The target is a lipoyl-binding domain-containing protein from Pseudomonadota. Domains of this family typically carry a lipoyl group on a lysine and shuttle it between the active sites of large enzyme complexes.

Target sequence: MERLAWREPLADGTAALTKEELMDLEITVPDLGEESPEATFVGWLKSVGEPVRAGEAIAEVMTQKVNLEVASPADGVLHAQLVEPEQTVAPGAVIGTVRTP

The binder is an antibody Fv, a heavy-chain and a light-chain variable domain, each numbered straight along its own sequence.

Starting antibody: VH: DVQLQESGPSLVKPSQTLSLTCSVTGDSVTSNIWSWIRKFPGNRLEYMGYVLTSGLTVYNPSLKSRISITRDTSKNQYYLDLNSVTTEDTATYYCANYYGDYWGQGTLVTVSA VL: DIVLTQSPATLSVTPGNSVSLSCRASQSVSNNLHWYQQKSHESPRLLIKFANKLASGIPSRFSGSGSGTDFTLSINSVETEDFGMYFCQQGSNLHPTFGGGTKLEIK

Predicted complex (target, then binder):
């Protein structure tokens, strides 16, 4: 993923501050346990644009044995939802992104 | 020692909403995935939907415009609402956990004018 | 919807004999296939979970096999208490479905 950083502008010859280069962190499906090679995506607990905290449950998946909550990797704003209910996901699959401040 | 018990009307008129309660003892209604399943005359079973521990719901697509499953943590109950019923909704209704370990006794609901 | 087709619709057996019941899925359900027994005037009872795992308290004369689309419930040496309906159920895509059932009856 391409990202840009912002900088404080200075007089003449300084780069204009751009704030569009935020860190987008991937939301990944956690380890599903020993014998569960995949899960089914149930749904999002947060909407795109909603603030989230590190460790906060933001989505849910269902394995063959249990349901599991997927937590935000960081404080920020839910930026992208890349999967829909009923899709199959595996451990480590990227299901969305959180944009950090 | 988990126990489930269905309650509600045994007779509902067409076009009305069928509302059932499942009372849960021995477990918290927020600690399991809770389902509604019905058995039609002729021994056909239909999985209607369920509510996950998070409160998210999953509904049978054939019922999605008519069904609602909700919970009340203070009463330790979960509910089925099925809107706009017809005689084809006559069935025995069961509450159960998602994985099938616990079932209520079932309640027959007849939809008749 | 994933359709589960159970066969035969009715199976007559003399107690002491063994039987096999079939469940076929319209698409792969991996091992997410479960078997229930339902006797008259009772709620369903989970027998086999995840194709081949015996549920708690179920006698070992029940066993399950298969994966993907073809599944079998076997009852070794049927007892009189085993007569009733048998259903398969899949849960592989969030929307569980049941098979049409097999009635096991005394011959």
């Amino acid at each position: 993923m391409e990202r840009l950083a912002w900088r404080e502008p200075l007089a003449d010859g300084t780069a204009a501050l751009t704030k569009e280069e935020l860190m987008d962190l991937e939301i990944t499906v956690p380890d599903l346990g020993e014998e569960s090679p995949e899960a089914t995506f149930v749904g999002w607990l947060k909407s795109v644009g909603e603030p989230v905290r590190a460790g906060e449950a933001i989505a849910e998946v269902m394995t063959q044995k249990v349901n599991l909550e997927v937590a935000s990797p960081a404080d920020g704003v839910l930026h992208a939802q890349l999967v829909e209910p009923e899709q199959t996901v595996a451990p480590g699959a990227v299901i969305g992104t959180v944009r950090t401040p | 020692d988990v126990q489930l018990q269905e309650s509600g009307p045994s007779l509902v008129k067409p076009s009305q909403t069928l509302s059932l309660t499942c009372s849960v003892t021995g477990d918290s209604v927020t600690s399991n995935i809770w389902s509604w399943i019905r058995k039609f005359p002729g021994n056909r079973l239909e999985y209607m939907g369920y509510v996950l521990t998070s409160g998210l719901t999953v509904y049978n697509p054939s019922l999605k415009s008519r069904i609602s499953i909700t919970r009340d943590t203070s009463k330790n109950q979960y509910y089925l609402d099925l809107n706009s019923v017809t005689t084809e909704d006559t069935a025995t209704y069961y509450c159960a956990n998602y994985y099938g370990d616990y079932w209520g006794q079932g309640t027959l609901v007849t939809v008749s004018a | 919807d994933i359709v589960l087709t159970q066969s035969p619709a009715t199976l007559s057996v003399t107690p002491g004999n063994s039987v096999s019941l079939s469940c076929r899925a319209s698409q792969s359900v991996s091992n997410n296939l479960h078997w229930y027994q339902q006797k008259s005037h009772e709620s369903p009872r989970l027998l086999i979970k995840f194709a081949n795992k015996l549920a708690s308290g179920i006698p070992s004369r029940f066993s399950g096999s298969g994966s993907g689309t073809d599944f079998t419930l076997s009852i070794n040496s049927v007892e009189t208490e085993d007569f009733g309906m048998y259903f398969c159920q899949q849960g592989s895509n969030l929307h569980p479905t049941f098979g049409g059932g097999t009635k096991l009856e005394i011959k």

The site on the target is mostly strand, with a greasy centre and a polar, charged rim. V42, L45 and M62 supply the grease, while E60, E69 and E86 bring negative charge, K65 brings positive charge, and Q64 and N67 offer polar groups. The heavy chain covers the centre with I33, Y50, L52, L56 and Y98, while its T53, S54 and Y99 add hydrogen bonds. The light chain adds N31, F50, L94 and H95 along the edge.

Every structure and every binding outcome here is calculated; nothing has been measured. Each mutant is compared with the reference, meaning the best design so far, and replaces it only if it is predicted to bind better.

Had the designers chosen heavy-chain V58→Y plus light-chain S30→L, would the binder have held onto the target more firmly? No, far less firmly, by prediction. In the reference, V58 only grazes the target's V42 and S30 only grazes Q64. The mutant yields no reliable model of its contacts, and such slight touches don't explain so large a drop.

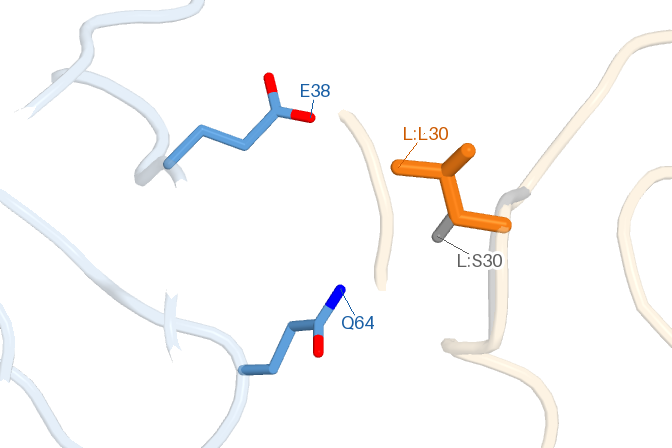
Light-chain S30→L laid onto the earlier design's pose, with the old side chain in gray, the new one in orange and target residues E38 and Q64 in blue. Throughout, dashed lines are the polar contacts of just the one model drawn; only those that persist from model to model count as bonds in the text.

Does light-chain F50→Q plus L94→I compromise binding relative to the reference? No, it is predicted to match it, so the reference stays. F50 rests on the target's Q64, and Q50 reaches both Q64 and K65. I94 keeps L94's contacts with T40, V42 and E86 but gives up M62. Elsewhere, the backbone of light-chain S92 gains a hydrogen bond to T40, while heavy-chain L56 loses V42. Isoleucine is as greasy as leucine, which may be why most of that patch survives.

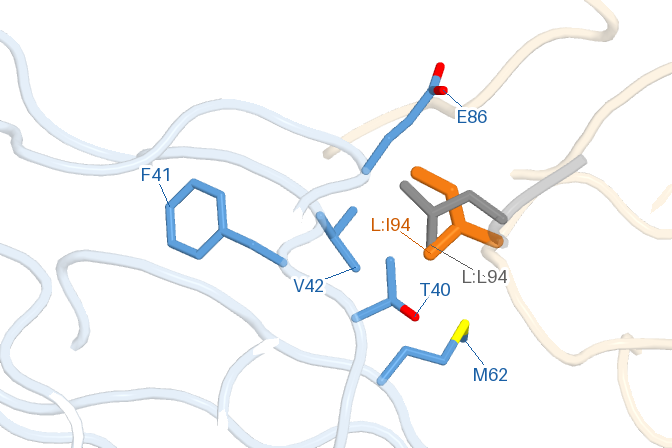
Light-chain L94→I beside target residues T40, F41, V42, M62 and E86.

Will the target be bound less tightly after heavy-chain Y50→P plus light-chain S30→D? Yes, far less tightly, according to the prediction. Y50 lies against the target's M62, while S30 merely brushes Q64. The new contacts can't be modelled with confidence. Proline has no aromatic ring to offer M62, which may contribute, though the two mutations aren't separated.

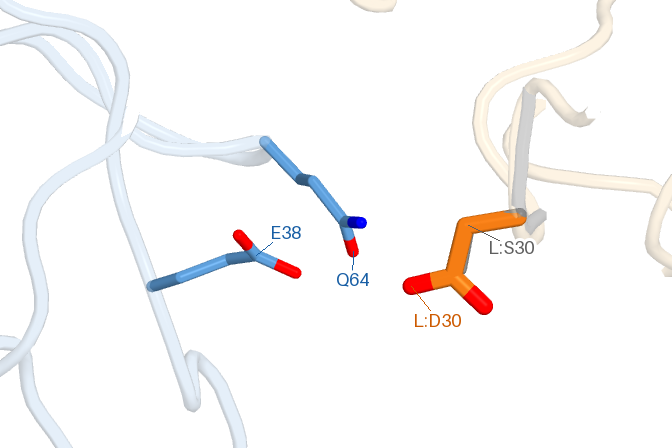
Light-chain S30→D laid onto the earlier design's pose, near target residues E38 and Q64.

Does heavy-chain I33→Y plus light-chain F50→Q sacrifice binding strength? Yes, a great deal of it is expected to go. I33 nestles against the target's M62 and N67, and F50 covers Q64. The mutant's own contacts are too uncertain to read. Since F50→Q is tolerated alongside L94→I, suspicion falls on position 33, where tyrosine may simply be too big. That remains an inference, because I33→Y isn't tested alone.

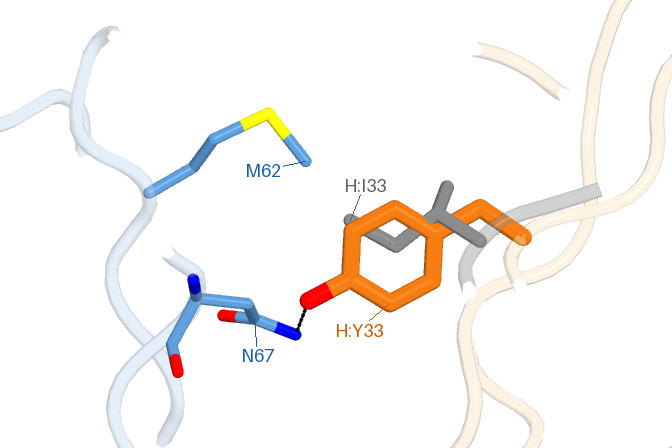
Heavy-chain I33→Y, with target residues M62 and N67.

Would the heavy-chain T53→A plus V58→A mutant be preferred over the reference for engaging the target? No, the reference is predicted to bind far better. T53 hydrogen-bonds to the target's N67, and alanine's side chain can't do that. V58 makes only a glancing contact with V42. One hydrogen bond and one light touch hardly account for a fall this large, and with no dependable model of the mutant, the cause stays open.

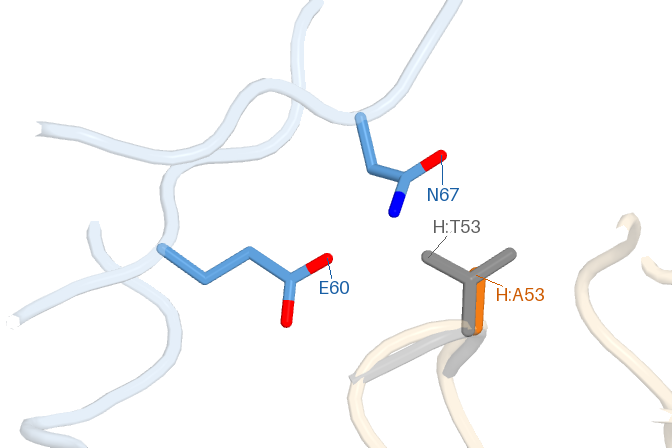
Heavy-chain T53→A laid onto the earlier design's pose, with target residues E60 and N67.

Had the designers chosen heavy-chain L52→F plus L56→R, would the binder have held onto the target more firmly? No, the computed result is far less firm. L52 touches the target's V42, E60, M62 and N67, and L56 sits on V42, G43 and L45. A charged arginine is a poor match for the greasy V42 and L45, a likely part of the trouble. What phenylalanine does at 52 can't be told from this pair, whose contacts are not reliably predicted.

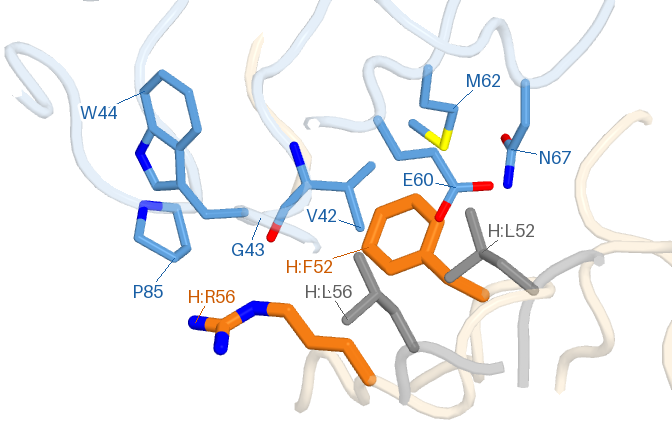
Heavy-chain L52→F and L56→R among target residues V42, G43, W44, E60, M62, N67 and P85.

Does heavy-chain Y99→R plus light-chain N93→R compromise binding relative to the reference? Yes, it is predicted to compromise it, though less drastically than the worst mutants. The side chain of Y99 hydrogen-bonds to the backbone of the target's K65 and V66 and also lies on K65. N93 has only a marginal contact with T40. Putting arginine near K65 sets positive against positive, a plausible reason for the loss, but the modelled pose is too unsure to confirm it.

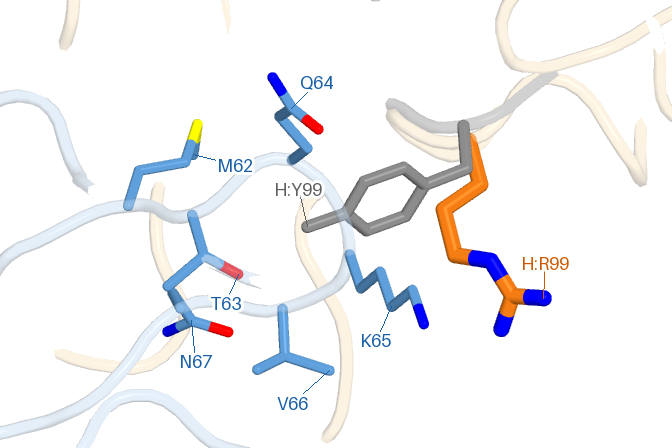
Heavy-chain Y99→R laid onto the earlier design's pose, with target residues M62, T63, Q64, K65, V66 and N67.

Will the target be bound less tightly after heavy-chain L56→Y plus Y98→N? Yes, far less tightly, the prediction says. L56 fills space against the target's V42, G43 and L45, while Y98 covers M62. Asparagine is small and polar, so it probably gives M62 much less to lean on. Neither mutation can be blamed alone, and no trustworthy contacts are available for the mutant.

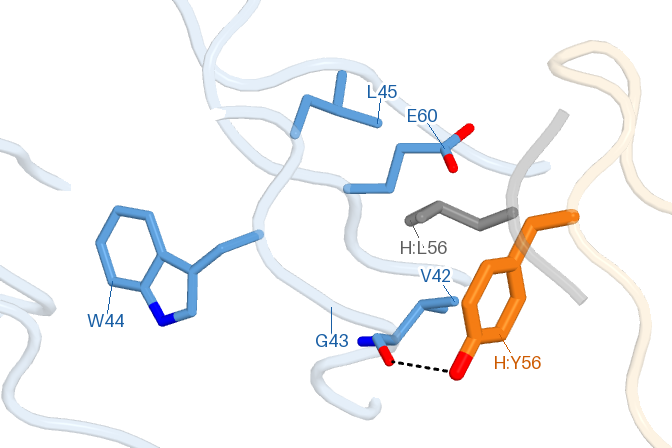
Heavy-chain L56→Y, with target residues V42, G43, W44, L45 and E60.

Does heavy-chain Y98→R plus Y99→L sacrifice binding strength? Yes, a large share is predicted to be lost. Y98 rests on the target's M62; its neighbour Y99 lies on K65 and hydrogen-bonds to the backbone of K65 and V66. The pair removes two aromatic rings and those hydrogen bonds at once, which may be more than this loop can spare. The model can't place the new side chains well enough to say which change matters more.

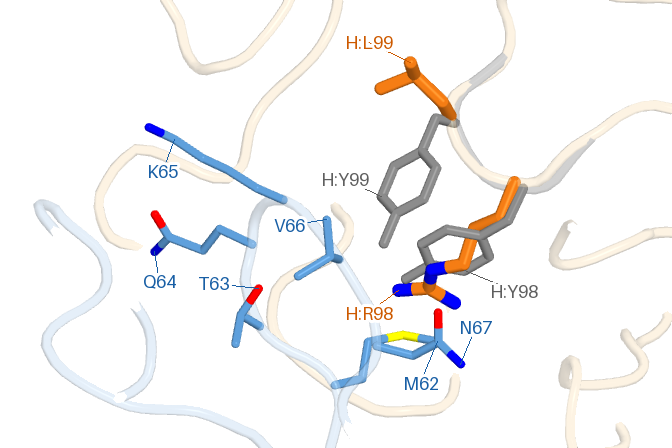
Heavy-chain Y99→L and Y98→R laid onto the earlier design's pose, with target residues M62, T63, Q64, K65, V66 and N67.

Would the heavy-chain Y50→I plus L56→Q mutant be preferred over the reference for engaging the target? No, the reference is predicted to bind far better. Y50 contacts the target's M62, and L56 contacts V42, G43 and L45. Glutamine is polar where leucine meets greasy neighbours, so a poorer match there is a reasonable guess. Losing the ring at 50 may also count, and the uncertain pose doesn't settle it.

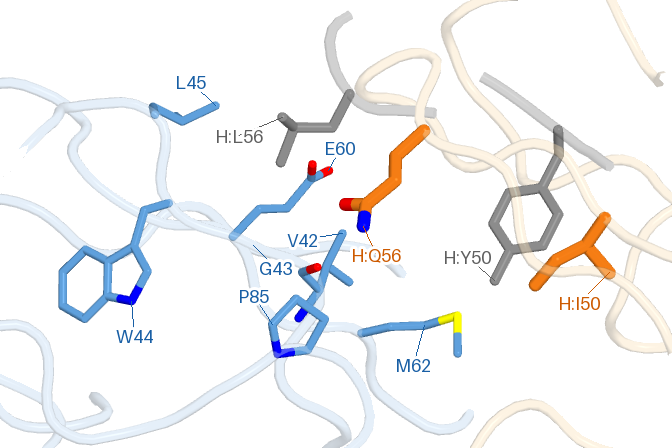
Heavy-chain L56→Q and Y50→I, with target residues V42, G43, W44, L45, E60, M62 and P85.

Had the designers chosen heavy-chain S54→D plus Y99→L, would the binder have held onto the target more firmly? No, far less firmly in the calculation. S54 touches the target's L45 and hydrogen-bonds to E60, while Y99 covers K65 and hydrogen-bonds to the backbone of K65 and V66. Aspartate brings a negative charge towards the negative E60, so repulsion is a likely factor. The mutant's contacts can't be pinned down, and the pair leaves Y99→L unjudged.

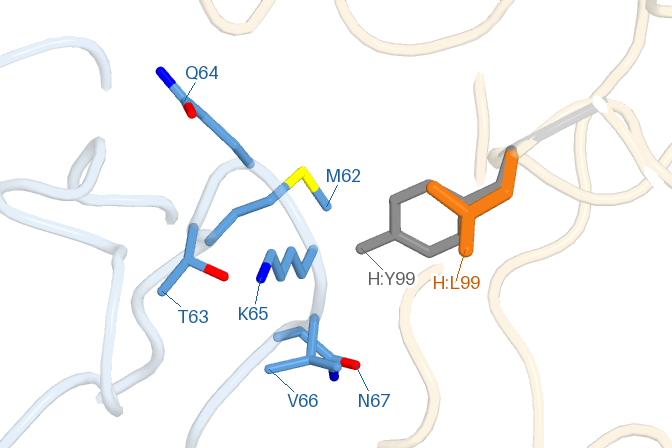
Heavy-chain Y99→L laid onto the earlier design's pose, with target residues M62, T63, Q64, K65, V66 and N67.

Does heavy-chain I33→L plus L52→R compromise binding relative to the reference? Yes, it is predicted to compromise it severely. I33 sits on the target's M62 and N67; L52 spans V42, E60, M62 and N67. Arginine might find a partner in E60, but it also brings charge up against V42 and M62, which probably costs more. Without a dependable model, the share due to I33→L is unknown.

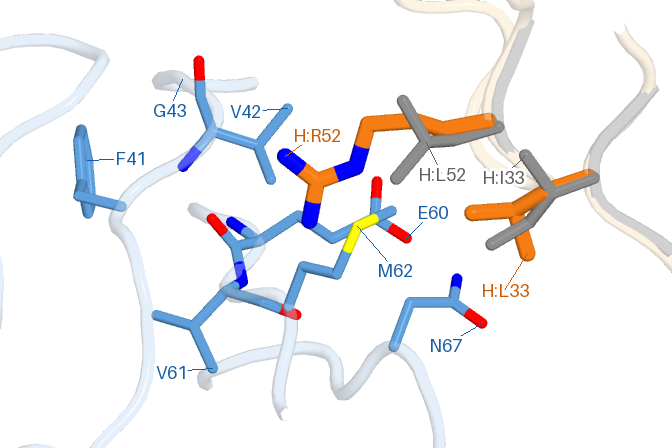
Heavy-chain L52→R and I33→L laid onto the earlier design's pose, with target residues F41, V42, G43, E60, V61, M62 and N67.

Will the target be bound less tightly after heavy-chain Y50→I plus Y98→K? Yes, much less tightly, as predicted. Both tyrosines press on the same target residue, M62. Replacing them together strips away both aromatic rings, and that joint loss may be what hurts. Where isoleucine and lysine end up is not confidently modelled.

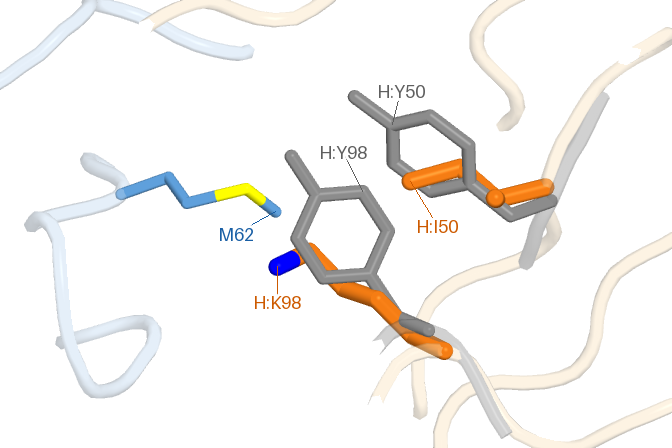
Heavy-chain Y98→K and Y50→I around target residue M62.

Does heavy-chain Y50→T plus light-chain N32→H sacrifice binding strength? Yes, heavily, by prediction. Y50 is in contact with the target's M62, whereas N32 has only a faint contact with Q64. Threonine is much smaller than tyrosine and has no ring, so weaker cover over M62 is the likelier cause. Histidine's part can't be excluded, as the mutant's contacts remain unclear.

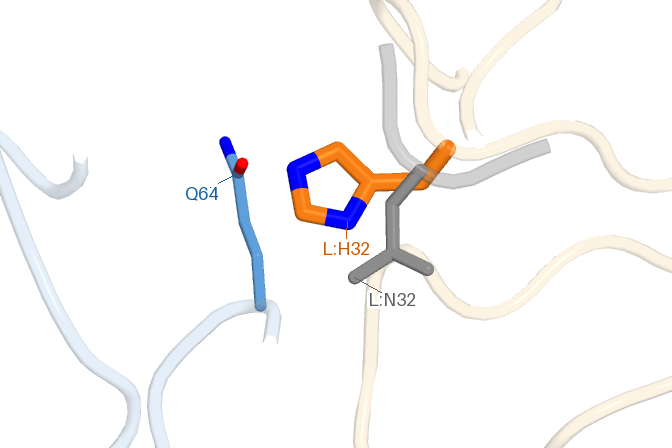
Light-chain N32→H beside target residue Q64.

Would the heavy-chain L52→K plus L56→Y mutant be preferred over the reference for engaging the target? No, the reference is predicted to bind better, by a clear margin though not an extreme one. L52 reaches the target's V42, E60, M62 and N67, and L56 reaches V42, G43 and L45. Lysine places a charge where leucine met V42 and M62, which probably weakens the greasy contact. The pose is too doubtful to divide the loss between the two positions.

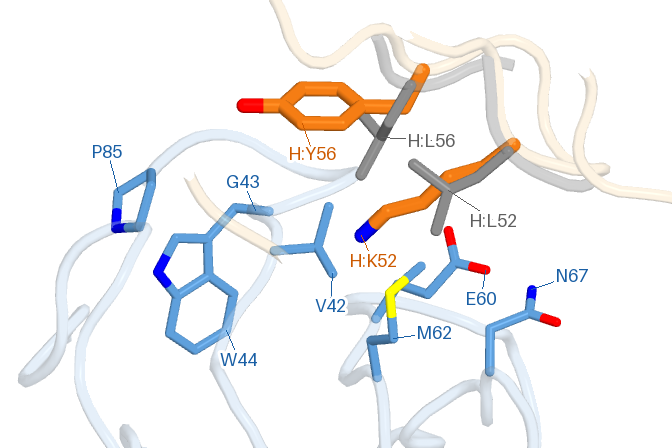
Heavy-chain L52→K and L56→Y laid onto the earlier design's pose, with target residues V42, G43, W44, E60, M62, N67 and P85.

Had the designers chosen heavy-chain S54→L plus Y99→L, would the binder have held onto the target more firmly? Yes, far more firmly, by prediction, and this mutant becomes the new reference. S54 touched the target's L45 and hydrogen-bonded to E60; L54 covers L45, E60 and E69, and its backbone hydrogen-bonds to E60. L99 gives up Y99's hydrogen bonds to the backbone of K65 and V66 but still lies on K65. L56 gains E60, while L52 loses M62. Leucine's larger greasy surface against L45 likely helps. With L99 also present, aspartate at 54 fared far worse than the earlier reference, so the residue at 54 matters greatly. How much Y99→L adds is unknown.

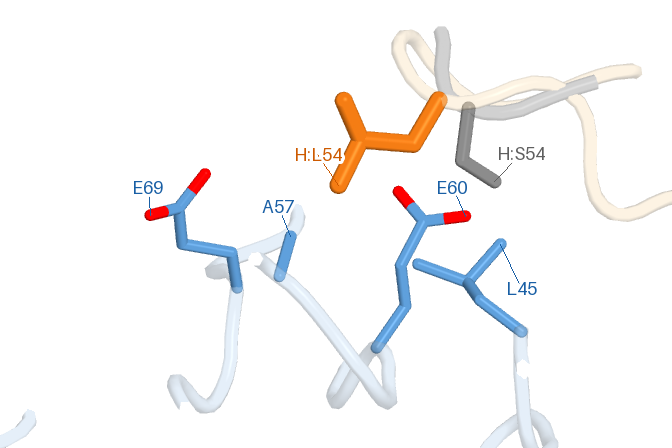
Heavy-chain S54→L, with target residues L45, A57, E60 and E69.

Does heavy-chain Y98→F plus light-chain F50→E compromise binding relative to the reference? No, it's a predicted improvement, and both mutations are carried forward. F98 stays on the target's M62, as Y98 did. F50 had been lying on Q64 and K65; E50 lets go of Q64 but keeps K65 and forms a salt bridge with it. That pairing of opposite charges is a likely source of the gain, though Y98→F may share the credit. One blemish is light-chain K53, now close to K65 with the same charge.

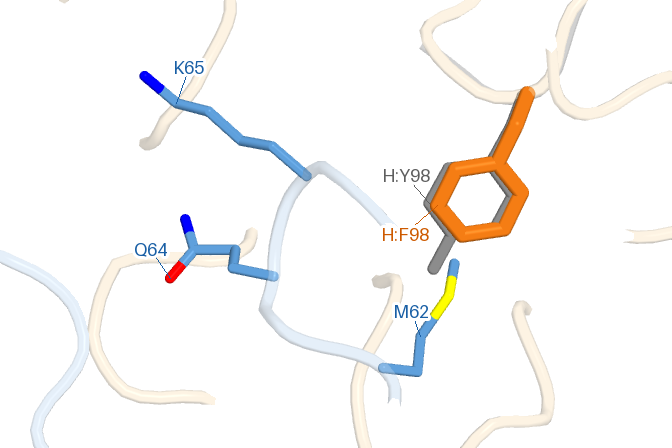
Heavy-chain Y98→F, with target residues M62, Q64 and K65.

Will the target be bound less tightly after heavy-chain T53→P plus F98→R? No, about equally tightly, the prediction says, so the reference stays. P53 still touches the target's N67 but loses T53's hydrogen bond to it, and R98 still lies on M62. Light-chain N32 gains a hydrogen bond to Q64. Against that, I33 loses V66, L52 loses N67, and L54 loses its backbone hydrogen bond to E60. These gains and losses may roughly cancel. Arginine's long side chain can evidently still cover M62 in this model.

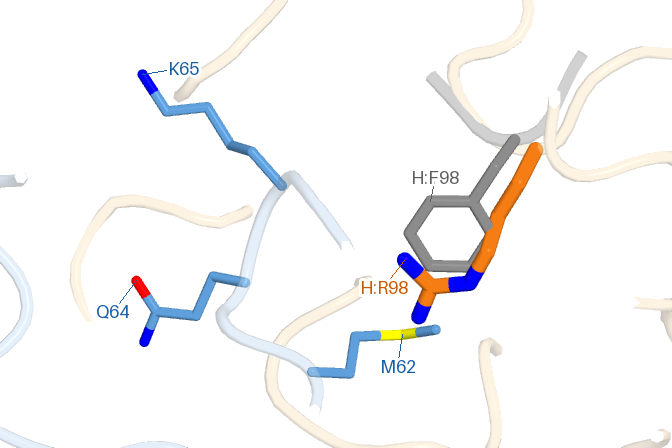
Heavy-chain F98→R, with target residues M62, Q64 and K65.

The best design overall is therefore the reference carrying heavy-chain S54→L, Y98→F and Y99→L with light-chain F50→E. It is predicted to bind far better than the starting antibody, with moderate confidence in its modelled interface.

Best design: VH: DVQLQESGPSLVKPSQTLSLTCSVTGDSVTSNIWSWIRKFPGNRLEYMGYVLTLGLTVYNPSLKSRISITRDTSKNQYYLDLNSVTTEDTATYYCANFLGDYWGQGTLVTVSA VL: DIVLTQSPATLSVTPGNSVSLSCRASQSVSNNLHWYQQKSHESPRLLIKEANKLASGIPSRFSGSGSGTDFTLSINSVETEDFGMYFCQQGSNLHPTFGGGTKLEIK

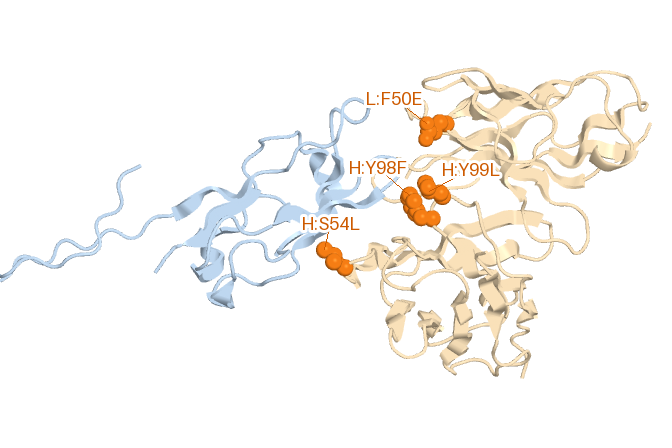
The whole complex, target in pale blue and binder in pale orange, with the side chains that differ from the start shown as orange spheres.

So what does this target want from a binder? The predictions favor a greasy heavy-chain core over V42, L45 and M62. Leucine serves well at 52 and 56, and every mutant that replaces either one does worse, though always with a second mutation alongside. Isoleucine at 33 and tyrosine at 50 deserve the same caution. Position 54 gives the clearest lesson: beside L99, leucine is strongly favored and aspartate, facing E60, is not.

Position 98 needs a side chain that covers M62. Phenylalanine does so in the best design, and arginine holds level there when paired with T53→P, whereas asparagine, lysine and an earlier arginine appear only in mutants that lose. At 99, leucine works beside L54, while arginine near K65 looks risky.

On the light chain, an acid at 50 suits K65, and a greasy residue at 94 suits V42 and its surroundings. N31 and H95, never varied here, hydrogen-bond to Q64 and E86 and seem worth keeping. Above all, the predictions advise against putting charge into the greasy centre, or like charge beside E60 or K65.